# Reshaping a minibinder's interface, side chain by side chain

The target is the gamma-butyrobetaine hydroxylase-like N-terminal domain-containing protein from a Planctomycetota bacterium.

Target sequence: MSTLVGLRRDGAAICFTWQDGVEACLMPRALRVVCPCAHCVSEVTGRRLLDPATVPDDLGLVDMQPVGNYAYRLLFDDGHDSGIFRLELLHEMSRAADGSAS

Starting binder sequence: GGEFEDQLNKILKLFKKKKIPKKDISIIIDLVKVGFDILDPDDEDMEKKMENDFKKYISKEIAKLIIKLIKYVKKNGSKKQRIIFILELIKLQ

Backbone model:
Amino acid sequence: MSTLVGLRRDGAAICFTWQDGVEACLMPRALRVVCPCAHCVSEVTGRRLLDPATVPDDLGLVDMQPVGNYAYRLLFDDGHDSGIFRLELLHEMSRAADGSAS
Amino acid sequence: GGEFEDQLNKILKLFKKKKIPKKDISIIIDLVKVGFDILDPDDEDMEKKMENDFKKYISKEIAKLIIKLIKYVKKNGSKKQRIIFILELIKLQ
């Protein structure tokens, strides 16, 4: 698993740079639709409770707060602020978006 | 009953006594979910880091009890106990 070495905003996007050379910029909507919190994912079934059609195309990210050295809490401008995204998830999303990763 | 139920009930009583805001309970629930992913029942490496994150919302006493219960449930390998723990916290909202 790779270490996060850079985190910056680029317009509405959030850009991640990883020690393994993966780089990607992710839109807040892409993060929001996969939010792992208990409001978005059923603890009993594991199914997504959030309907992605309800998430605006122009969703913004208000803040990213470090949680220890293992995650970030993301605060979205739709008022959703309970999502804690582990670095492993952010790395997986970065790899998927990085056309040079394989 | 058992040790899981005793520890869970202790945690729930403390949440009710301290009257933790519902917004904070939501964040605590998701920290608990992360704890199930990253805490090792046989290792103390991540415990202090998670305790510090829980302490932003709850007392050190409650944070330690939560971490202890997460580790207990992980050691047992019980998906049912994890689900019960999370659902009981959701009920506090």

Every structure and every effect on binding described here comes from computation, not from experiment.

## The face that meets the target's strands and loops

The first mutant combines I38E and D53K. In the starting binder, our initial baseline, I38 on helix 2 rests against target Y70. D53 on helix 3 touches target V67 and hydrogen-bonds to Y70 and the G68 backbone. Here's what the pair does to this binder: it sharply lowers predicted affinity. No reliable bound arrangement emerges. A charge beside an aromatic ring and the loss of a hydrogen-bond acceptor could each be costly, but their effects cannot be separated. Neither substitution is kept.

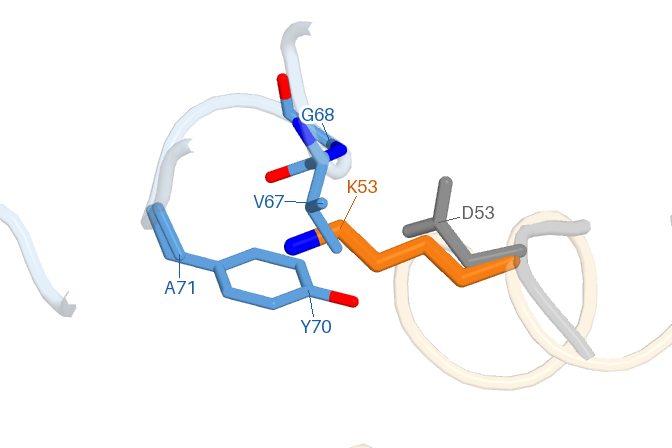
D53K, with the mutant laid onto the baseline's pose, showing the old side chain in gray, the new one in orange and target V67, G68, Y70 and A71 in blue. Throughout, dashed lines are the polar contacts of just the one model drawn; a bond that most other predictions lack is treated as absent in the text.

Next come K23S and K49R. Binder K23 only grazes target D81, while K49 lies against target N69. Should these be adopted, the target is expected to be held about equally tightly. S23 makes no lasting contact, R49 still meets N69, and binder S26 loses its hydrogen bond to target H39. The lost contacts appear to matter little, and the baseline stays.

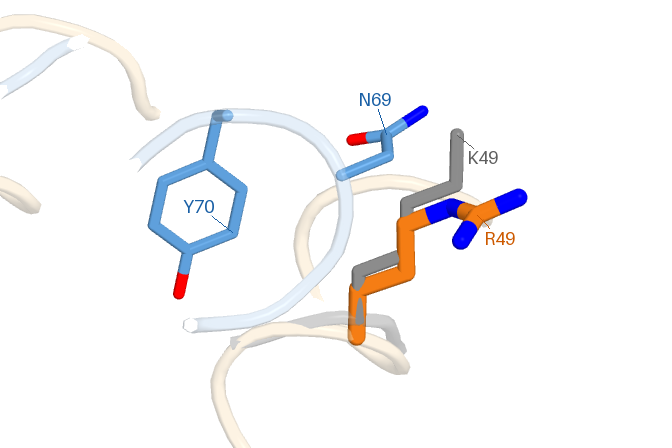
K49R beside target N69 and Y70.

K33F replaces a lysine that hydrogen-bonds to the backbone of target P36 and forms a salt bridge with target E43. A note on K33F: predicted binding goes down steeply. The binder can no longer be placed with confidence, plausibly because phenylalanine offers this loop neither a positive charge nor a side-chain hydrogen-bond donor. Lysine remains.

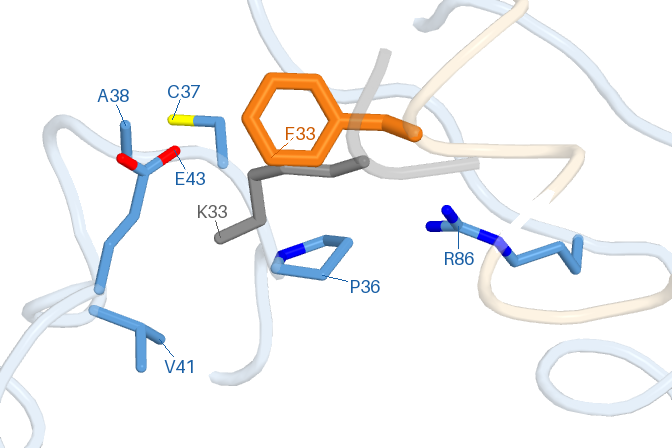
K33F among target P36, C37, A38, V41, E43 and R86.

D53S shortens the aspartate that meets target V67, G68 and Y70, and its partner I86Q changes a helix 5 residue that leans on target E43. Probably, going by the model, they leave the binder gripping the target far less tightly. There is no trustworthy complex to inspect. Serine may be too short to reach the aspartate's partners, though the glutamine could share the blame. Both are dropped.

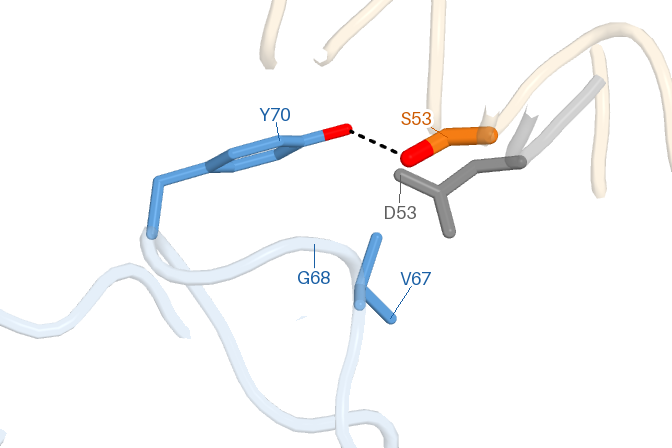
D53S near target V67, G68 and Y70.

D30K comes with L87A. Binder D30 sits against target C37 and I84 and hydrogen-bonds to the A38 backbone, while binder L87 covers target V44. When both are introduced into the baseline, computed binding is greatly weakened. The mutant finds no convincing placement and is set aside. A long, positive lysine may fit poorly where aspartate sat, and alanine offers less hydrophobic surface than leucine.

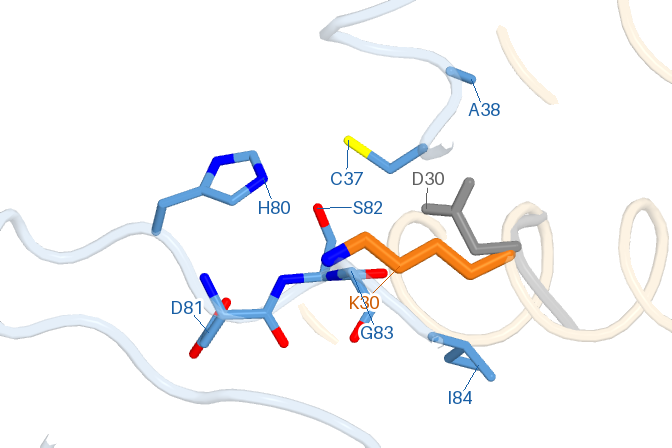
D30K, with the mutant laid onto the baseline's pose, near target C37, A38 and H80 through I84.

Q93S alters the binder's C-terminal residue, which just brushes target H39. All told, the Q93S mutant is predicted to bind much as the baseline does. Serine makes no persistent contact, suggesting that the glutamine contributes little. The baseline is unchanged.

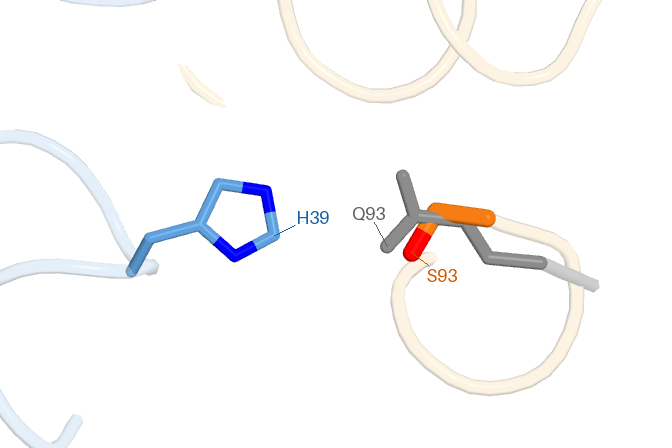
Q93S with target H39.

## Along helix 2

I27W puts a large aromatic residue where isoleucine touches target R73. Here's what it does: it keeps modelled affinity about the same. Tryptophan lies against that same arginine, so the position seems to have room for bulk without rewarding it. I27 stays.

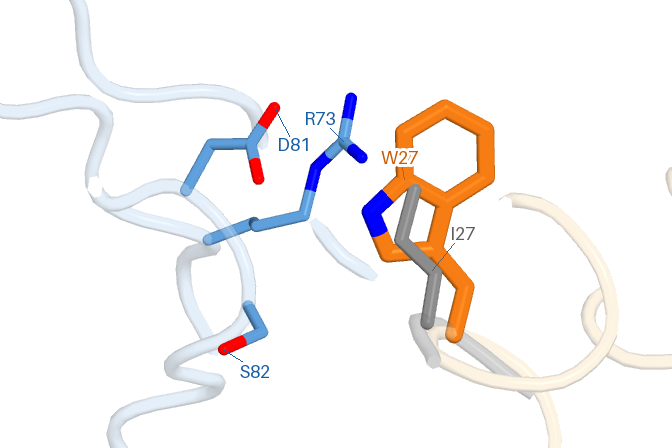
I27W beside target R73, D81 and S82.

I38W tries the same exchange at the isoleucine resting on target Y70. Should it be adopted, the model has the target held more weakly. W38 keeps Y70 and reaches target M1, but nearby contacts rearrange. Binder M46 leaves Y70, binder V34 leaves target I84, and binder D30 moves its hydrogen bond from the backbone of target A38 to that of I84. The ring seems to disturb more than it adds, and it is not kept.

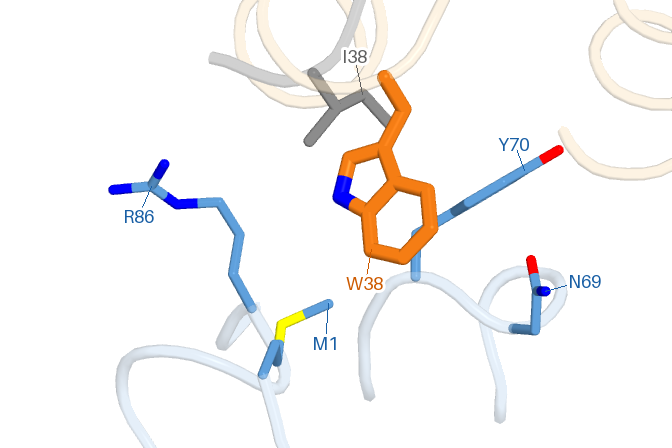
I38W with target M1, N69, Y70 and R86.

D30V makes a nonpolar residue of the aspartate that meets target C37, A38 and I84. A note on D30V: computed binding goes down. The binder shifts, and valine retains only I84. Binder I27 and L31 find target V67, but the hydrogen bonds from binder S26 and K33 disappear. A polar group at position 30 may help hold the helix in register, and the baseline keeps its aspartate.

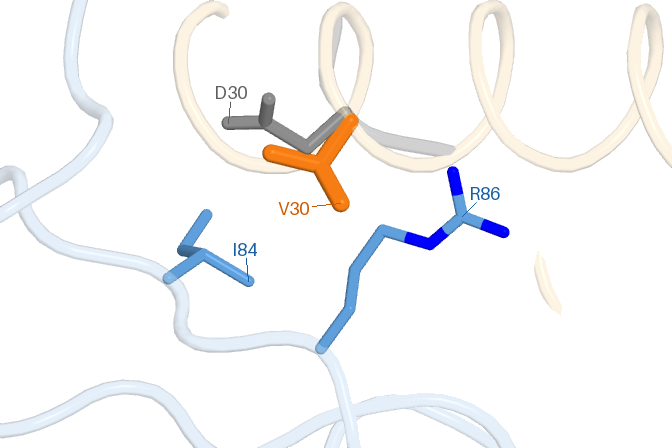
D30V, with the old binder laid onto the new pose, near target I84 and R86.

V34W and I38V enlarge one side chain and trim another a helical turn away. Binder V34 nestles among target Y70, I84 and R86, and I38 also touches Y70. Probably, as modelled, the pair leaves the binder holding the target less tightly. W34 keeps Y70 and R86 but loses I84, and V38 has no stable partner. The binder moves, taking its D30 from target C37 and A38 over to Y70 and R86. The original sizes seem to fit this patch better, and they remain.

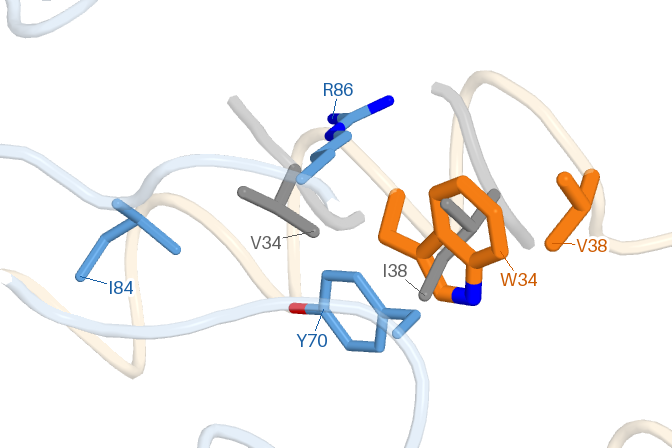
V34W and I38V against target Y70, I84 and R86.

K33W returns to the lysine that engages target P36 and E43. When it is introduced into the baseline, predicted binding is severely weakened. As with phenylalanine, no dependable complex forms in the model. Tryptophan can donate a hydrogen bond, so the missing feature is more likely positive charge or a slender, flexible shape. The substitution is discarded.

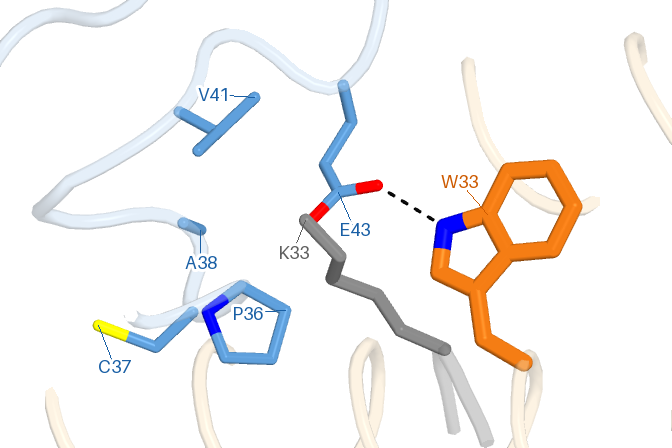
K33W among target P36, C37, A38, V41 and E43.

D30N swaps a carboxylate for an amide at the residue that contacts target C37 and I84 and bonds to the A38 backbone. All told, the D30N mutant is predicted to bind the target far more strongly. Asparagine preserves those contacts and adds a hydrogen bond to the backbone of target S82, although binder S26 and K33 lose their bonds to target H39 and P36.

The likely lesson is that an amide, nearly the same shape as a carboxylate, can donate hydrogen bonds as well as accept them. Being neutral, it also costs less to take out of water. D30N enters the baseline.

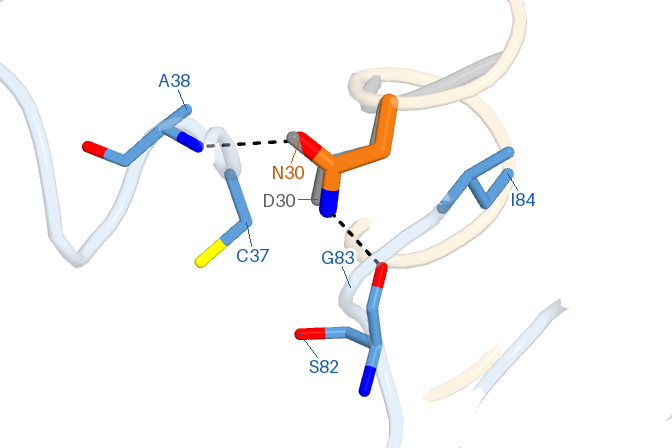
D30N among target C37, A38, S82, G83 and I84.

## Around the target's P36–V44 loop and Y70

K33R changes a lysine that now lies against target C37 and A38 while still pairing with E43. Here's what K33R does to this binder: it leaves expected affinity essentially unchanged. Arginine keeps the salt bridge and the A38 contact, trading C37 for a hydrogen bond to the target's P36 backbone. Either long, positive side chain appears to serve, and the baseline stays as it is.

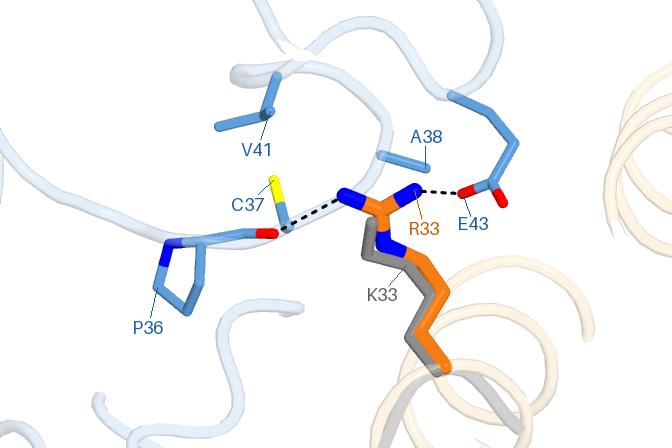
K33R with target P36, C37, A38, V41 and E43.

The next mutant joins K33R to K49I, replacing both the lysine paired with target E43 and the helix 3 lysine beside target N69. Should both be adopted, the target is predicted to be held more tightly. R33 makes the same contacts as it did alone, and I49 settles against target Y70. Since K33R alone changes little, the gain points to K49I, at least in arginine's company. A branched hydrocarbon plausibly suits the tyrosine ring. Both substitutions are carried forward.

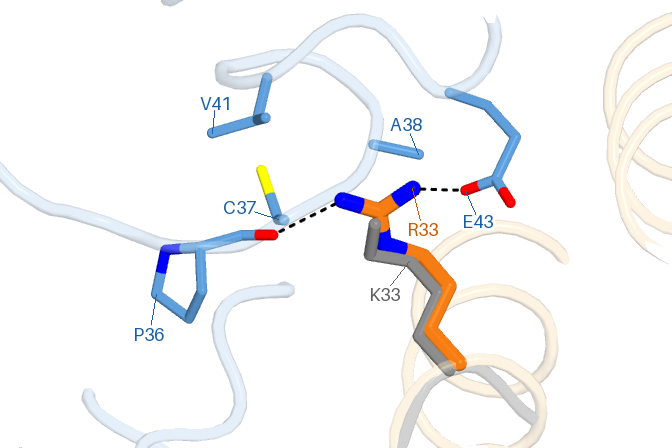
K33R in the paired mutant, with target P36, C37, A38, V41 and E43.

V32A and I90M follow. Binder V32 on helix 2 has no regular contact with the target, and I90 on helix 5 only skims target A38. A note on this pair: modelled binding goes up. A32 remains out of contact, while M90 now rests on A38. Binder R33 gains a hydrogen bond to the target's V41 backbone and binder R82 packs against target E43, though binder D37 stops packing against target R86. Methionine's longer reach may help, but so may a subtle adjustment around A32, and neither is tested alone. Both join the baseline.

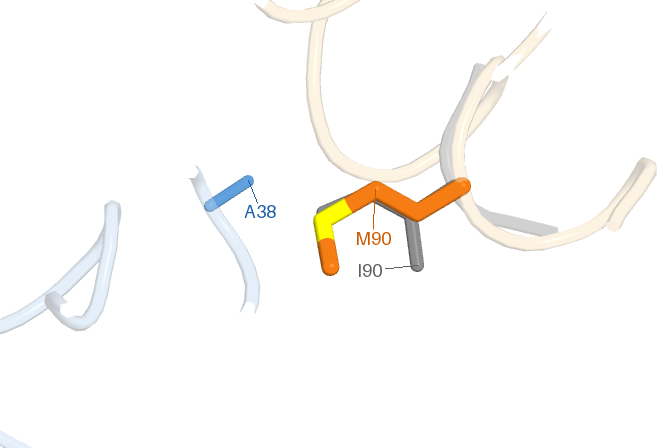
I90M next to target A38.

R33K is paired with I38N. At this point binder R33 engages target P36, A38, V41 and E43, and binder I38 touches target Y70 and R86. Probably, on these predictions, the two leave the binder attached far less tightly. K33 keeps the salt bridge but lacks the backbone bonds. N38 hydrogen-bonds to R86 but leaves Y70, and binder M46 and D53 also stop packing against that ring. Lysine and arginine were comparable earlier, so suspicion falls on I38N, though this mutant does not isolate it. Neither is kept.

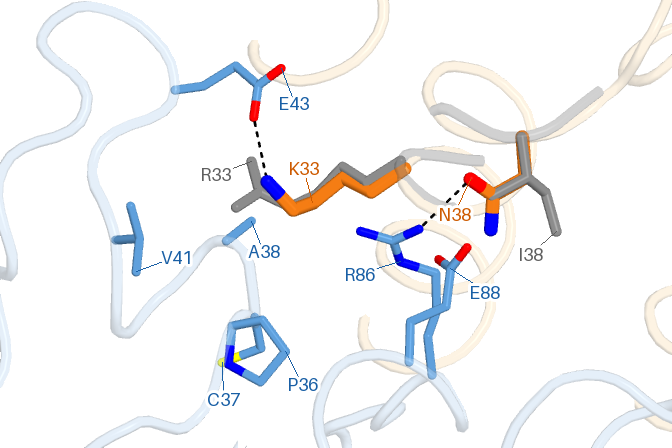
R33K and I38N with target P36, C37, A38, V41, E43, R86 and E88.

N30V replaces the asparagine that lies against target C37 and I84 and links the backbones of A38 and S82. When it is introduced into the baseline, computed binding is drastically weakened. No credible binding arrangement results. Valine's side chain cannot hydrogen-bond, and its poor showing against both aspartate and asparagine suggests that this site needs polarity as well as compactness. N30 stays.

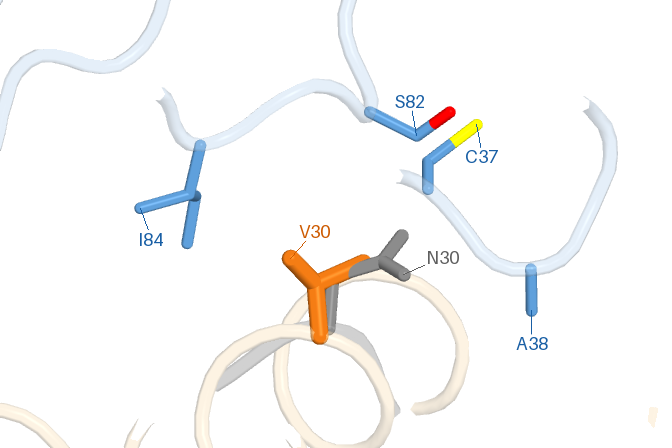
N30V near target C37, A38, S82 and I84.

## Helix 3 and the binder's periphery

D53W arrives with Q93R. Binder D53 touches target V67 and Y70 and hydrogen-bonds to Y70 and the G68 backbone, whereas Q93 has only glancing contact with target H39. All told, this mutant is expected to bind the target far more weakly. Its position on the target is too uncertain to read contacts from, and it is dropped. Every mutant that replaces D53 fares this way, which suggests that a small acceptor matters here, although each also carries another substitution.

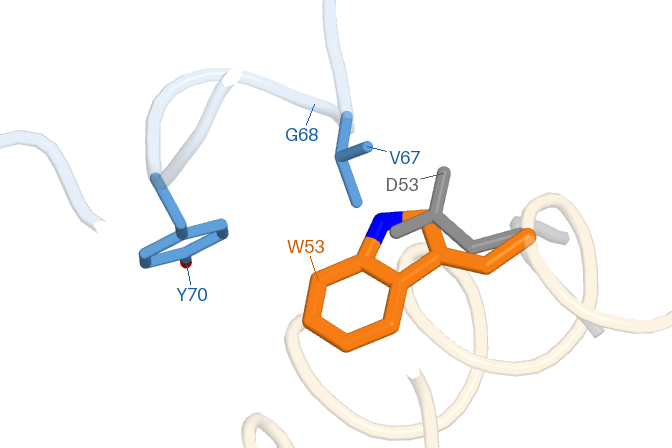
D53W near target V67, G68 and Y70.

I20V and L69A shrink residues in a binder loop and in helix 4, neither of which consistently touches the target. Here's what they do: they keep predicted affinity about level. The new side chains are likewise out of contact. Binder Y57 gains a hydrogen bond to target R73, and binder D53 loses its packing against target Y70, indirect changes with no obvious cause. The baseline is retained.

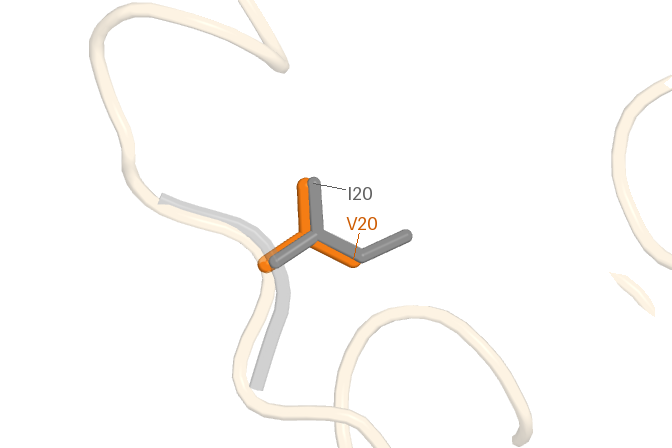
I20V, with no target residue close enough to be drawn.

## The interface as a whole

The best design carries D30N, V32A, K33R, K49I and I90M. It is predicted to bind far more strongly than the starting binder, and its interface is modelled with confidence.

Final binder sequence: GGEFEDQLNKILKLFKKKKIPKKDISIIINLARVGFDILDPDDEDMEKIMENDFKKYISKEIAKLIIKLIKYVKKNGSKKQRIIFILELMKLQ

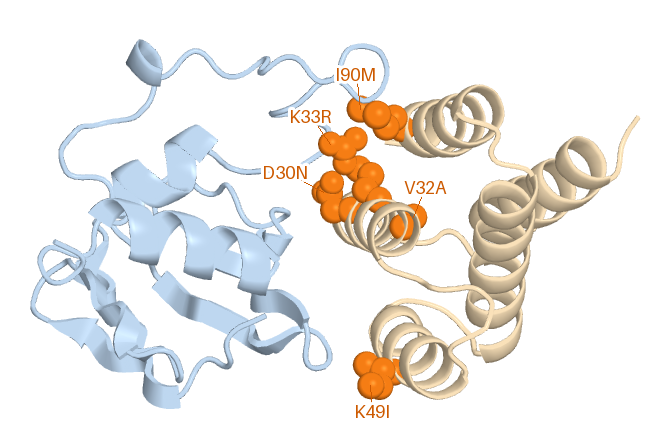
The whole final complex, with the target in pale blue, the binder in pale orange and the side chains that differ from the start as orange spheres.

The predictions favor a binder that meets the target's backbone with well-placed polar groups. At binder position 30 they prefer asparagine, which bridges target A38 and S82. Position 33 calls for arginine or lysine to pair with target E43. Aspartate at 53, facing target G68 and Y70, is worth preserving, though that evidence comes only from paired substitutions.

Around these anchors, the predictions favor moderately sized hydrophobic residues. Binder V34, I38, M46, I49 and M50 surround target Y70, and binder L31 covers target I84. On helix 5, I83, I86 and M90 line the target loop that bears A38, E43 and V44. The substitutions tried at binder positions 20, 23, 27 and 69, like serine at 93, offer little.

For predicted affinity, the things to avoid are aromatic rings at 33, valine at 30 and tryptophan at 38. Paired substitutions also caution against lysine at 30, extra bulk at 34, a polar or charged residue at 38, and giving up the aspartate at 53.